The binder covered a largely helical surface of a tetratricopeptide repeat protein from Thalassospira, spanning a hydrophobic patch, an adjacent acidic loop and part of the N-terminal segment.

The target sequence was: MDRNGETPKMIKACAVMMMLAAPLLAGNAFAMGSSDSWSSEGTDLSAVTELVDTGMYDMAIDKIETMLEEDPENADLYNYLAYSQRKMGDFDSAAQNYERVLMIDPEHVGALEYQGELFLQTGKPEMAQENLARLEQLCGMDCEEYKTLASSITN

The starting design, a 65-residue minibinder with two helices, was: MIILDEEEKEEAKRIIAALDERIAILRKKEAEVPPGSEEAQRLFKELIASARTRDVFKKLLEENA

Modelled complex:
């Protein structure tokens, strides 16, 4: 039931903020499901995925950086950015952006796999093993991300 | 479900605009500190929290359109 009172604008604004903030404090689904519900309908990842799939990493990076101005909470964008940077040999930027993915979505299995690959490429196999263990916890030994990283670890 | 009148819709739009400005400021501040630093991570977390709050208001406006 709505309050239809003629309350001052400041009091109404506080009530709206308090009502919206409560789900965030309770460990709300917004934080856990942000990859789906935070994306705007105008965020079209198909162009990014095509550029990445065809190996046009410099164009993908430029496109993604523009998209992040409008959608800075999109974990998939940071993941594609880091992947493209890694493929171009920019390991420092890739590392930073994989960390950003996992700060937004700690259970992002794609980022755990690719960050694991980066750890191997930068001489940190112990950290790749930690990512593999995390992947097993999240999606099991049959998921594609686990199998791909496990294969990379063993060659 | 939260139902908004026209004054509340206009206030939500002002809140969205203020959060967009805050996001831009936080992005600029993050670029001014060392990448991967504790300060950069803290600024990024603030940016994400602001973006999530803004998107809550955007969704609320969409549901009351």
């Amino acid at each position: 039931m709505d309050r239809n009172g003629e309350t001052p604008k400041m009091i109404k604004a506080c009530a709206v903020m308090m009502m919206l903030a409560a789900p965030l404090l309770a460990g709300n689904a917004f934080a856990m499901g942000s990859s789906d519900s935070w994306s705007s309908e105008g965020t079209d990842l198909s162009a990014v995925t095509e550029l990445v799939d065809t190996g046009m990493y410099d164009m993908a990076i430029d496109k993604i950086e523009t998209m992040l101005e409008e959608d800075p909470e999109n974990a998939d964008l940071y993941n594609y950015l880091a992947y493209s940077q890694r493929k171009m040999g920019d390991f420092d930027s890739a590392a930073q952006n994989y960390e950003r993915v996992l700060m937004i979505d700690p259970e992002h299995v794609g980022a755990l796999e690719y960050q694991g690959e980066l750890f191997l490429q930068t001489g940190k196999p112990e950290m790749a093993q930690e990512n593999l263990a995390r992947l097993e916890q999240l999606c099991g030994m049959d998921c594609e991300e686990y199998k791909t990283l496990a294969s990379s670890i063993t060659n | 479900m939260i139902i908004l009148d026209e004054e509340e819709k206009e206030e939500a739009k002002r809140i969205i605009a203020a959060l967009d400005e805050r996001i831009a400021i936080l992005r600029k501040k993050e670029a001014e500190v060392p990448p991967g630093s504790e300060e950069a991570q803290r600024l990024f977390k603030e940016l994400i929290a602001s973006a999530r709050t803004r998107d809550v208001f955007k969704k609320l406006l969409e549901e009351n359109a």

All structures were predicted, and the effect of each mutation was judged from the modelled interface rather than measured.

## Round 1: I48V

Ile48, on the binder's second helix, lay against target Glu73 and Ile104. Shortening it to valine gave a design that ranked better and became the baseline, the running best used for comparison. The binder shifted, and Val48 touched Ile104 but no longer Glu73. The smaller side chain may have let the helix settle more comfortably.

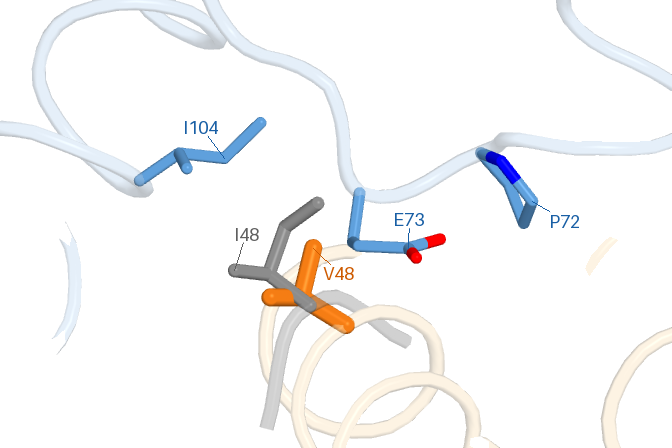
I48V near target Pro72, Glu73 and Ile104, with the old side chain gray, the new one orange and target residues blue. Here and below, any dashes link polar atoms that lie close in one sampled model; only those that persist from model to model count as bonds in the text.

## Round 2: A51G/E62Q

Both mutations fell on the second helix, where Ala51 touched target Glu73 and Glu62 had no stable partner. The pair ranked far worse and was dropped. The binder could not be placed reliably. Glycine removes a methyl group and tends to destabilize helices, making it the likelier cause, although it was not tested alone.

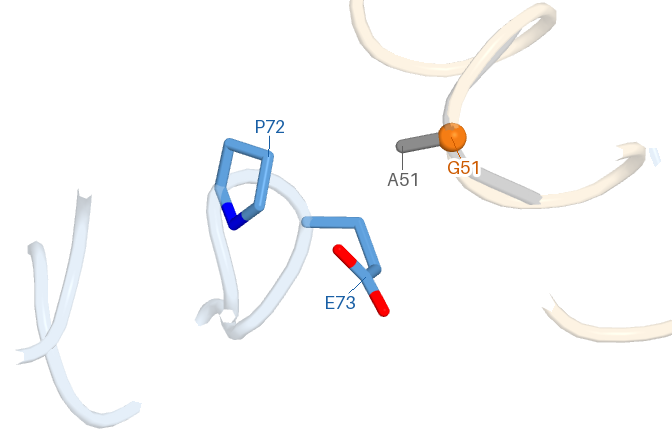
A51G overlaid on the baseline pose, beside target Pro72 and Glu73.

## Round 3: V48I/D55N

Binder Val48, in contact with target Ile104, reverted to isoleucine. Binder Asp55, which rested on target Trp38 near the like charges of Asp71 and Glu73, became neutral asparagine. This variant ranked worse, and its position was uncertain. Undoing the first mutation may have outweighed any relief of repulsion.

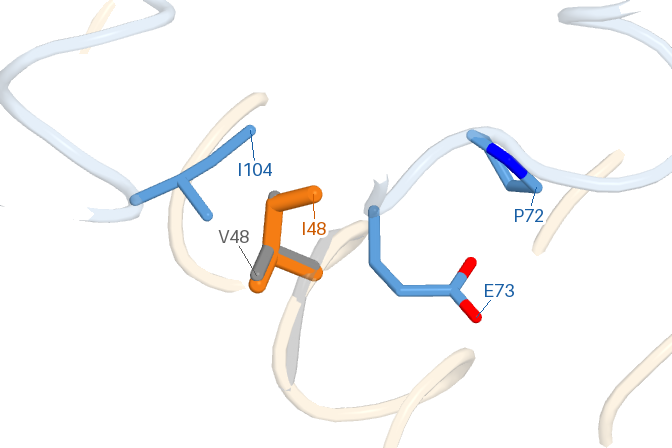
V48I overlaid on the baseline pose, with target Pro72, Glu73 and Ile104.

## Round 4: E8Q/D55F

Glu8, on the first helix, only grazed target Lys9. It became glutamine, while binder Asp55, beside target Trp38 and the acidic loop, became phenylalanine. The result ranked far worse. No dependable complex emerged, so contacts could not apportion the loss.

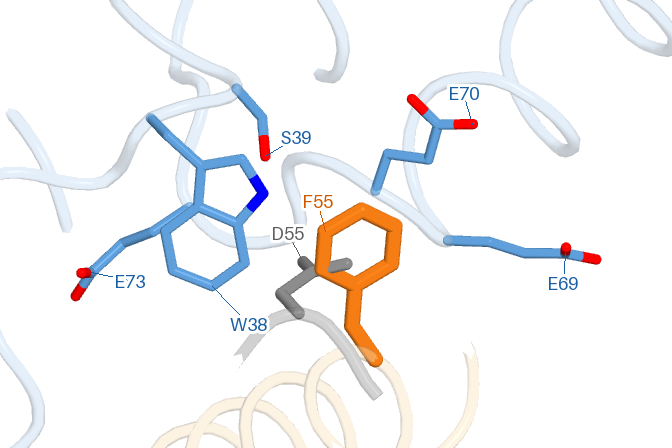
D55F with target Trp38, Glu69, Glu70 and Glu73.

## Round 5: Q41I/F44Y

On the second helix, Gln41 hydrogen-bonded to target Glu99 and touched Met103, while binder Phe44 sat among target Tyr78, Arg100, Met103 and Ile104. With isoleucine and tyrosine in their places, the design ranked far worse and lacked a clear pose. Losing the hydrogen bond, pushing a hydroxyl into a mostly nonpolar site, or both could account for this.

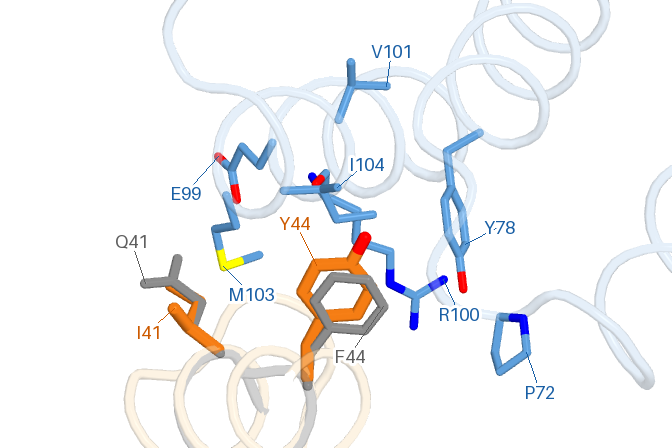
Q41I/F44Y overlaid on the baseline pose, near target Tyr78, Glu99, Arg100, Met103 and Ile104.

## Round 6: D55F

Phenylalanine alone now replaced binder Asp55, next to target Trp38, Asp71 and Glu73. It ranked far worse, with no reliable placement, so E8Q was not needed for the loss in round 4. Removing the negative charge was not enough, perhaps because a rigid ring fitted poorly in this baseline's pose.

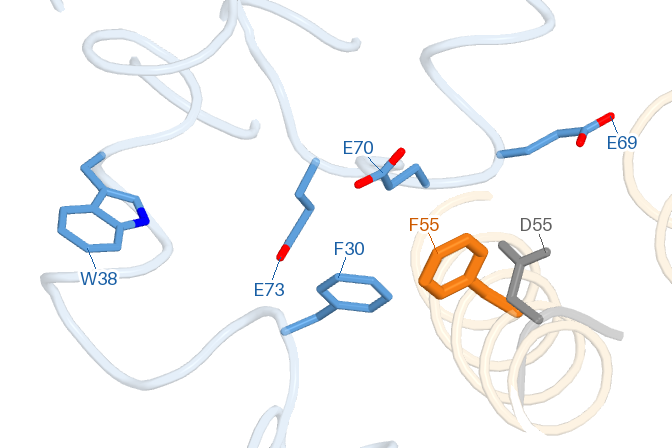
D55F among target Phe30, Trp38, Glu69, Glu70 and Glu73.

## Round 7: A51K

Binder Ala51, which met target Glu73, was exchanged for positively charged lysine. Despite the complementary charge, the mutation ranked far worse. The predicted arrangement was too uncertain to interpret, but a long, charged chain may not have suited so close an approach to the target.

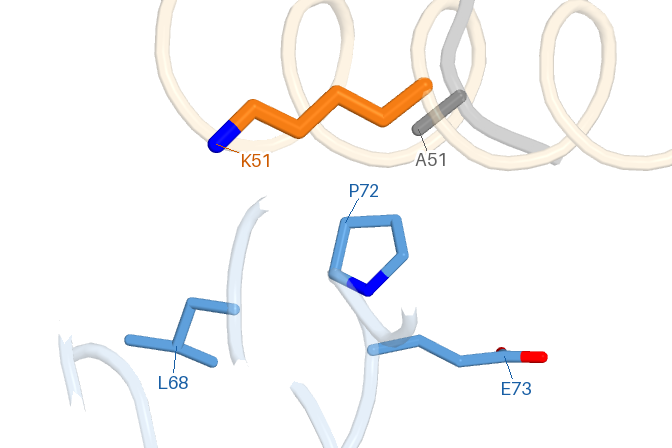
A51K beside target Leu68, Pro72 and Glu73.

## Round 8: E46R

Glu46, on the second helix, made no lasting contact with the target. Reversing its charge with arginine ranked worse and left the pose unresolved. Interface contacts did not explain the result.

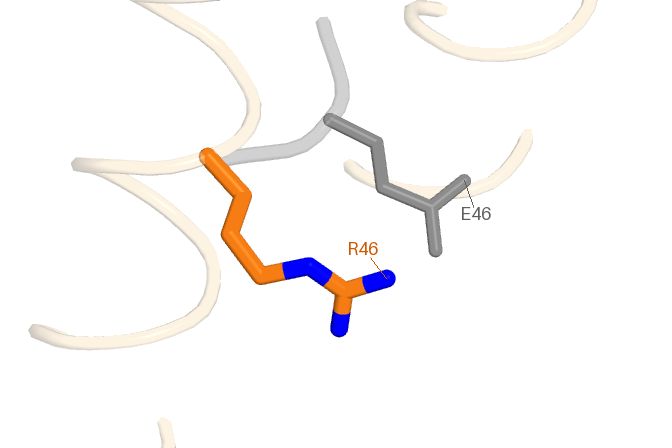
E46R, with no target residue near enough to be drawn.

## Round 9: R54H

Histidine replaced binder Arg54, which only brushed target Glu70 and Pro72. The variant ranked far worse and could not be positioned with confidence. Arginine's charge may have offset the acidity of this region even without a salt bridge, as a mostly neutral histidine could not.

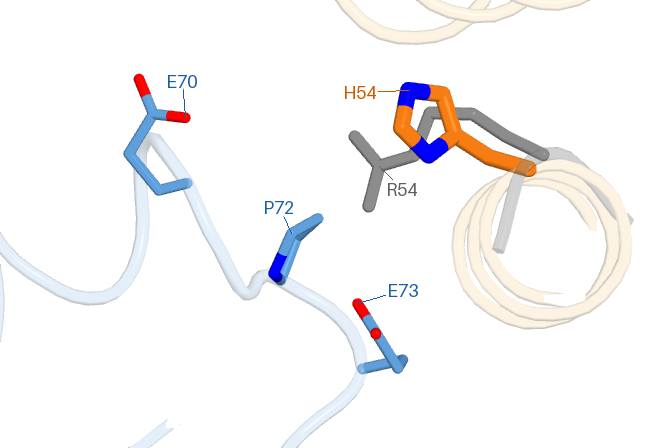
R54H overlaid on the baseline pose, near target Glu70, Pro72 and Glu73.

## Round 10: E30M/L47A

Glu30, on the first helix, formed a salt bridge with target Arg100, and Leu47, on the second, leaned on target Pro72. Changing them to methionine and alanine ranked far worse, yielding no trustworthy complex. Either the lost charge pair or the reduced hydrophobic surface could have been responsible. The baseline still carried only I48V.

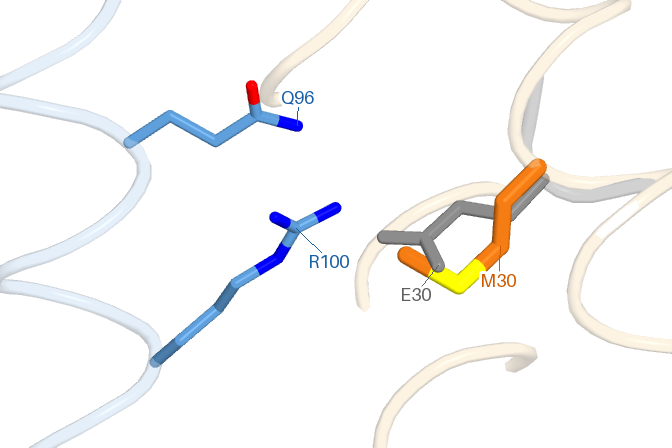
E30M overlaid on the baseline pose, with target Gln96 and Arg100.

## Round 11: E8D/D55R

Binder Glu8, marginally in touch with target Lys9, was shortened to aspartate, and binder Asp55, by target Trp38, Asp71 and Glu73, became arginine. The combination ranked better, and both mutations entered the baseline.

In a shifted pose, Arg55 formed salt bridges with target Asp71 and Glu73, and binder Thr53 gained contact with target Met18. Binder Asp8 merely skimmed target Pro8. Turning repulsion into attraction was the plausible benefit, though neither mutation was isolated.

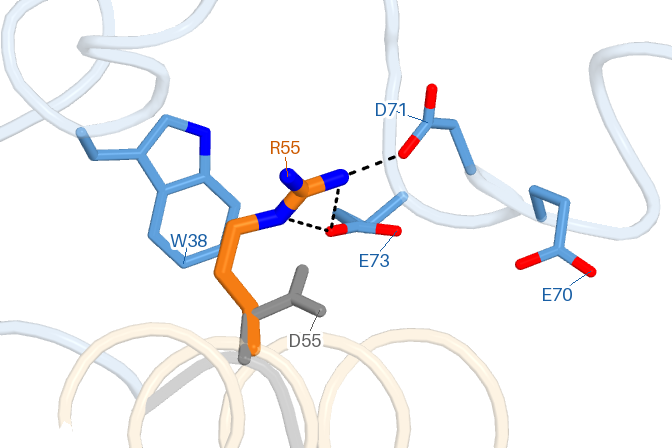
D55R with target Trp38, Glu70, Asp71 and Glu73.

## Round 12: F44I

Isoleucine replaced binder Phe44 in the patch formed by target Tyr78, Arg100, Met103 and Ile104. This design ranked far worse, and its placement became doubtful. Hydrophobicity alone seemed insufficient, since a short, branched side chain probably could not span the patch as the flat ring had.

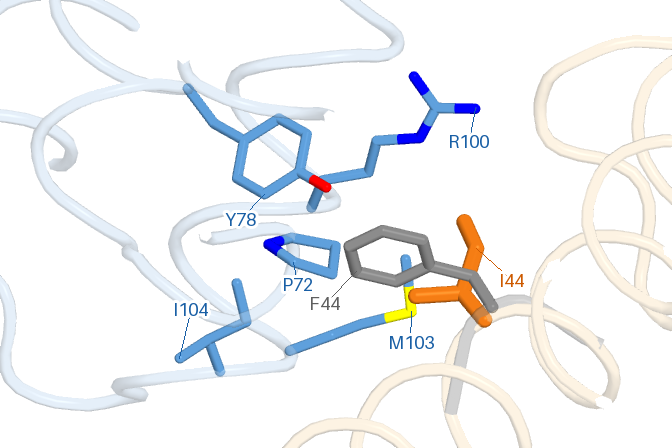
F44I overlaid on the baseline pose, among target Tyr78, Arg100, Met103 and Ile104.

## Round 13: R14E/A51I

Arg14, on the first helix and without a consistent target partner, became glutamate. Binder Ala51, then against target Pro72 and Glu73, became isoleucine. Together they ranked better and were carried forward.

The binder moved again, leaving Ile51 on target Pro72 and bringing its loop residue Pro35 onto target Ala95, Gln96 and Glu99. Binder Arg27 lost a hydrogen bond to the backbone of target Leu68, and binder Leu47 and Val48 left target Pro72 and Ile104, respectively. A larger aliphatic group against the proline ring may have favored this seating, although R14E could also have contributed.

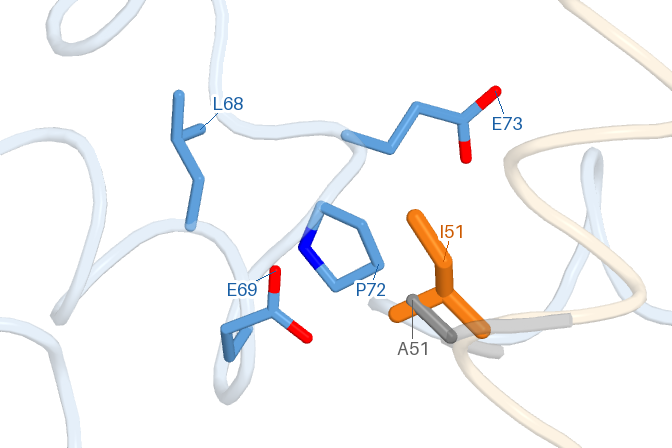
A51I near target Leu68, Glu69, Pro72 and Glu73.

## Round 14: I51Y

Binder Ile51, resting on target Pro72, was enlarged to tyrosine. The substitution ranked far worse, with no well-defined pose. Taken with the glycine and lysine variants, this suggested a site suited to compact aliphatic side chains.

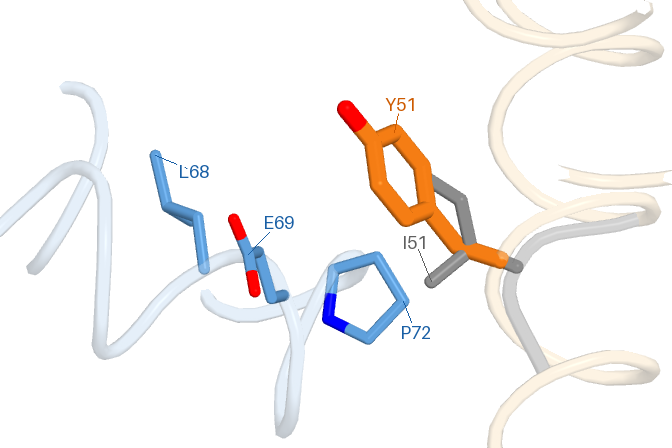
I51Y beside target Leu68, Glu69 and Pro72.

## Round 15: R27K/F44Y

Lysine replaced Arg27, a first-helix residue salt-bridged to target Glu69, and tyrosine replaced binder Phe44 on the hydrophobic patch. Conservative as they were, the changes ranked far worse.

Lys27 held no stable contact. Tyr44 hydrogen-bonded to the backbone of target Pro72 and kept Tyr78, Arg100 and Met103, but lost Ile104. A new salt bridge between binder Glu11 and target Lys12 did not compensate. Both Tyr44 variants had now fared poorly, casting suspicion on the hydroxyl, though each carried a second mutation.

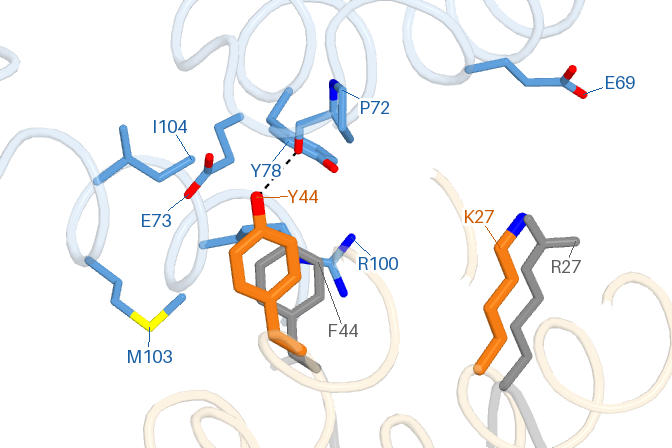
R27K/F44Y with target Glu69, Pro72, Tyr78, Arg100, Met103 and Ile104.

## Round 16: R55F

Binder Arg55 by now lay along target Glu70 and formed a salt bridge with it. Phenylalanine in its place ranked better and joined the baseline. The pose shifted, with Phe55 against Glu70 and binder Pro35 parting from target Ala95.

The same residue had ranked far worse in rounds 4 and 6. The intervening mutations had moved the binder, and probably gave the ring room to lie against the nonpolar part of the glutamate side chain.

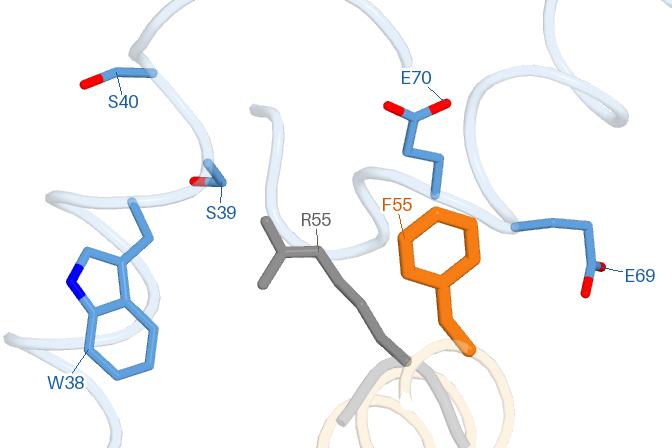
R55F near target Trp38, Glu69 and Glu70.

## Round 17: A40I/Q41L

Binder Ala40 scarcely reached target Met103, while its neighbor Gln41 pressed against it. Making them isoleucine and leucine ranked worse. Leu41 kept that contact, Ile40 only grazed target Glu99 and Met103, and binder Phe55 gained target Glu69. Binder Pro35, however, lost target Gln96 and Glu99, suggesting that the new side chains displaced the adjoining loop.

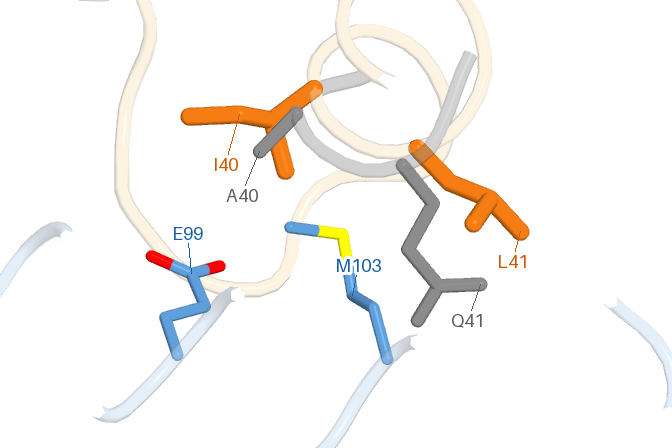
A40I/Q41L beside target Glu99 and Met103.

## Round 18: F55Y

A hydroxyl was added to binder Phe55, which lay on target Glu70. The variant ranked about the same and was not retained. Tyr55 kept the contact, and binder Glu11, Glu30 and Pro35 picked up target Ile11, Gln96 and Ala95, respectively, without evident benefit. The ring appeared to matter more than its hydroxyl.

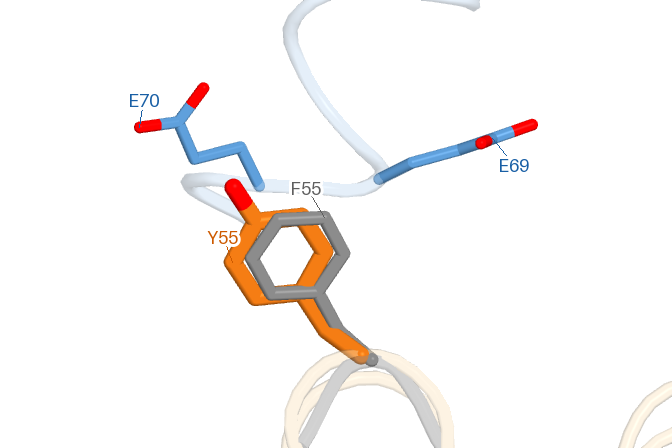
F55Y with target Glu69 and Glu70.

## Round 19: I15L

Ile15, on the first helix, touched target Ile11 and Lys12. With its isomer leucine, the ranking was essentially unchanged, and the baseline stood. Leu15 traded target Ile11 for Ala15 while keeping Lys12, and binder Glu30 gained target Gln96. One hydrophobic contact apparently substituted for another.

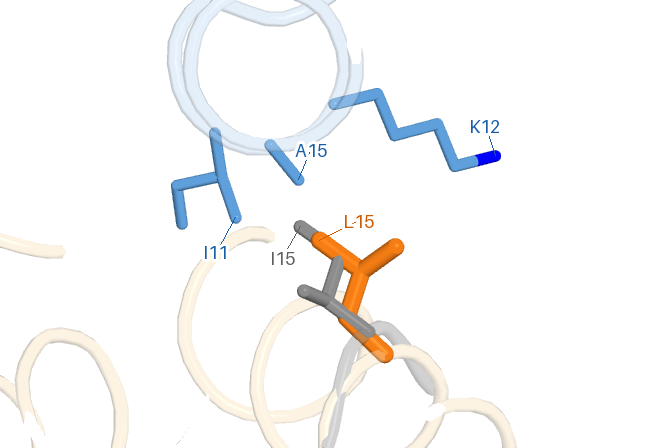
I15L near target Ile11, Lys12 and Ala15.

## The resulting interface

The best design came from round 16 and carried E8D/R14E/I48V/A51I/D55F. It ranked far better than the start, with a confidently predicted interface.

Its sequence was: MIILDEEDKEEAKEIIAALDERIAILRKKEAEVPPGSEEAQRLFKELVASIRTRFVFKKLLEENA

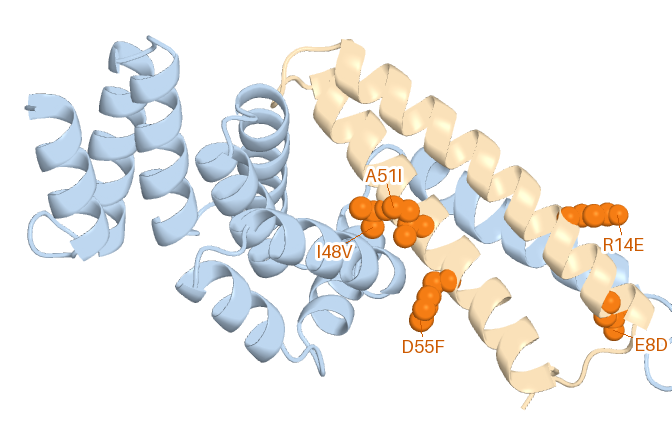
The whole final complex, with the target pale blue, the binder pale orange and side chains that differ from the start as orange spheres.

The predictions favored an interface built around the binder's second helix. Phe44 covered target Tyr78, Arg100, Met103 and Ile104, with binder Gln41 also on Met103. Compact aliphatic residues suited the acidic loop and its edge: Val48 met target Pro72 and Glu73, and Ile51 met target Glu69 and Pro72. Position 55 depended on the pose, accommodating arginine when it faced target Asp71 and Glu73, and phenylalanine or tyrosine once it lay on Glu70.

Around this core, binder Glu30 and Arg52 formed salt bridges with target Arg100 and Glu73, respectively, and binder Pro35 rested on target Gln96 and Glu99. Binder Glu11, Ile15, Leu19, Thr53 and Phe57 covered the target's N-terminal helix, although only position 15 among them was varied, accepting leucine about equally well.

The predictions disfavored isoleucine at binder position 44, lysine or tyrosine at 51, histidine at 54 and arginine at 46. Less directly, through paired mutations, they argued against tyrosine at 44, glycine at 51, large hydrophobic residues at 40 and 41, and giving up the acidic side chain at 30.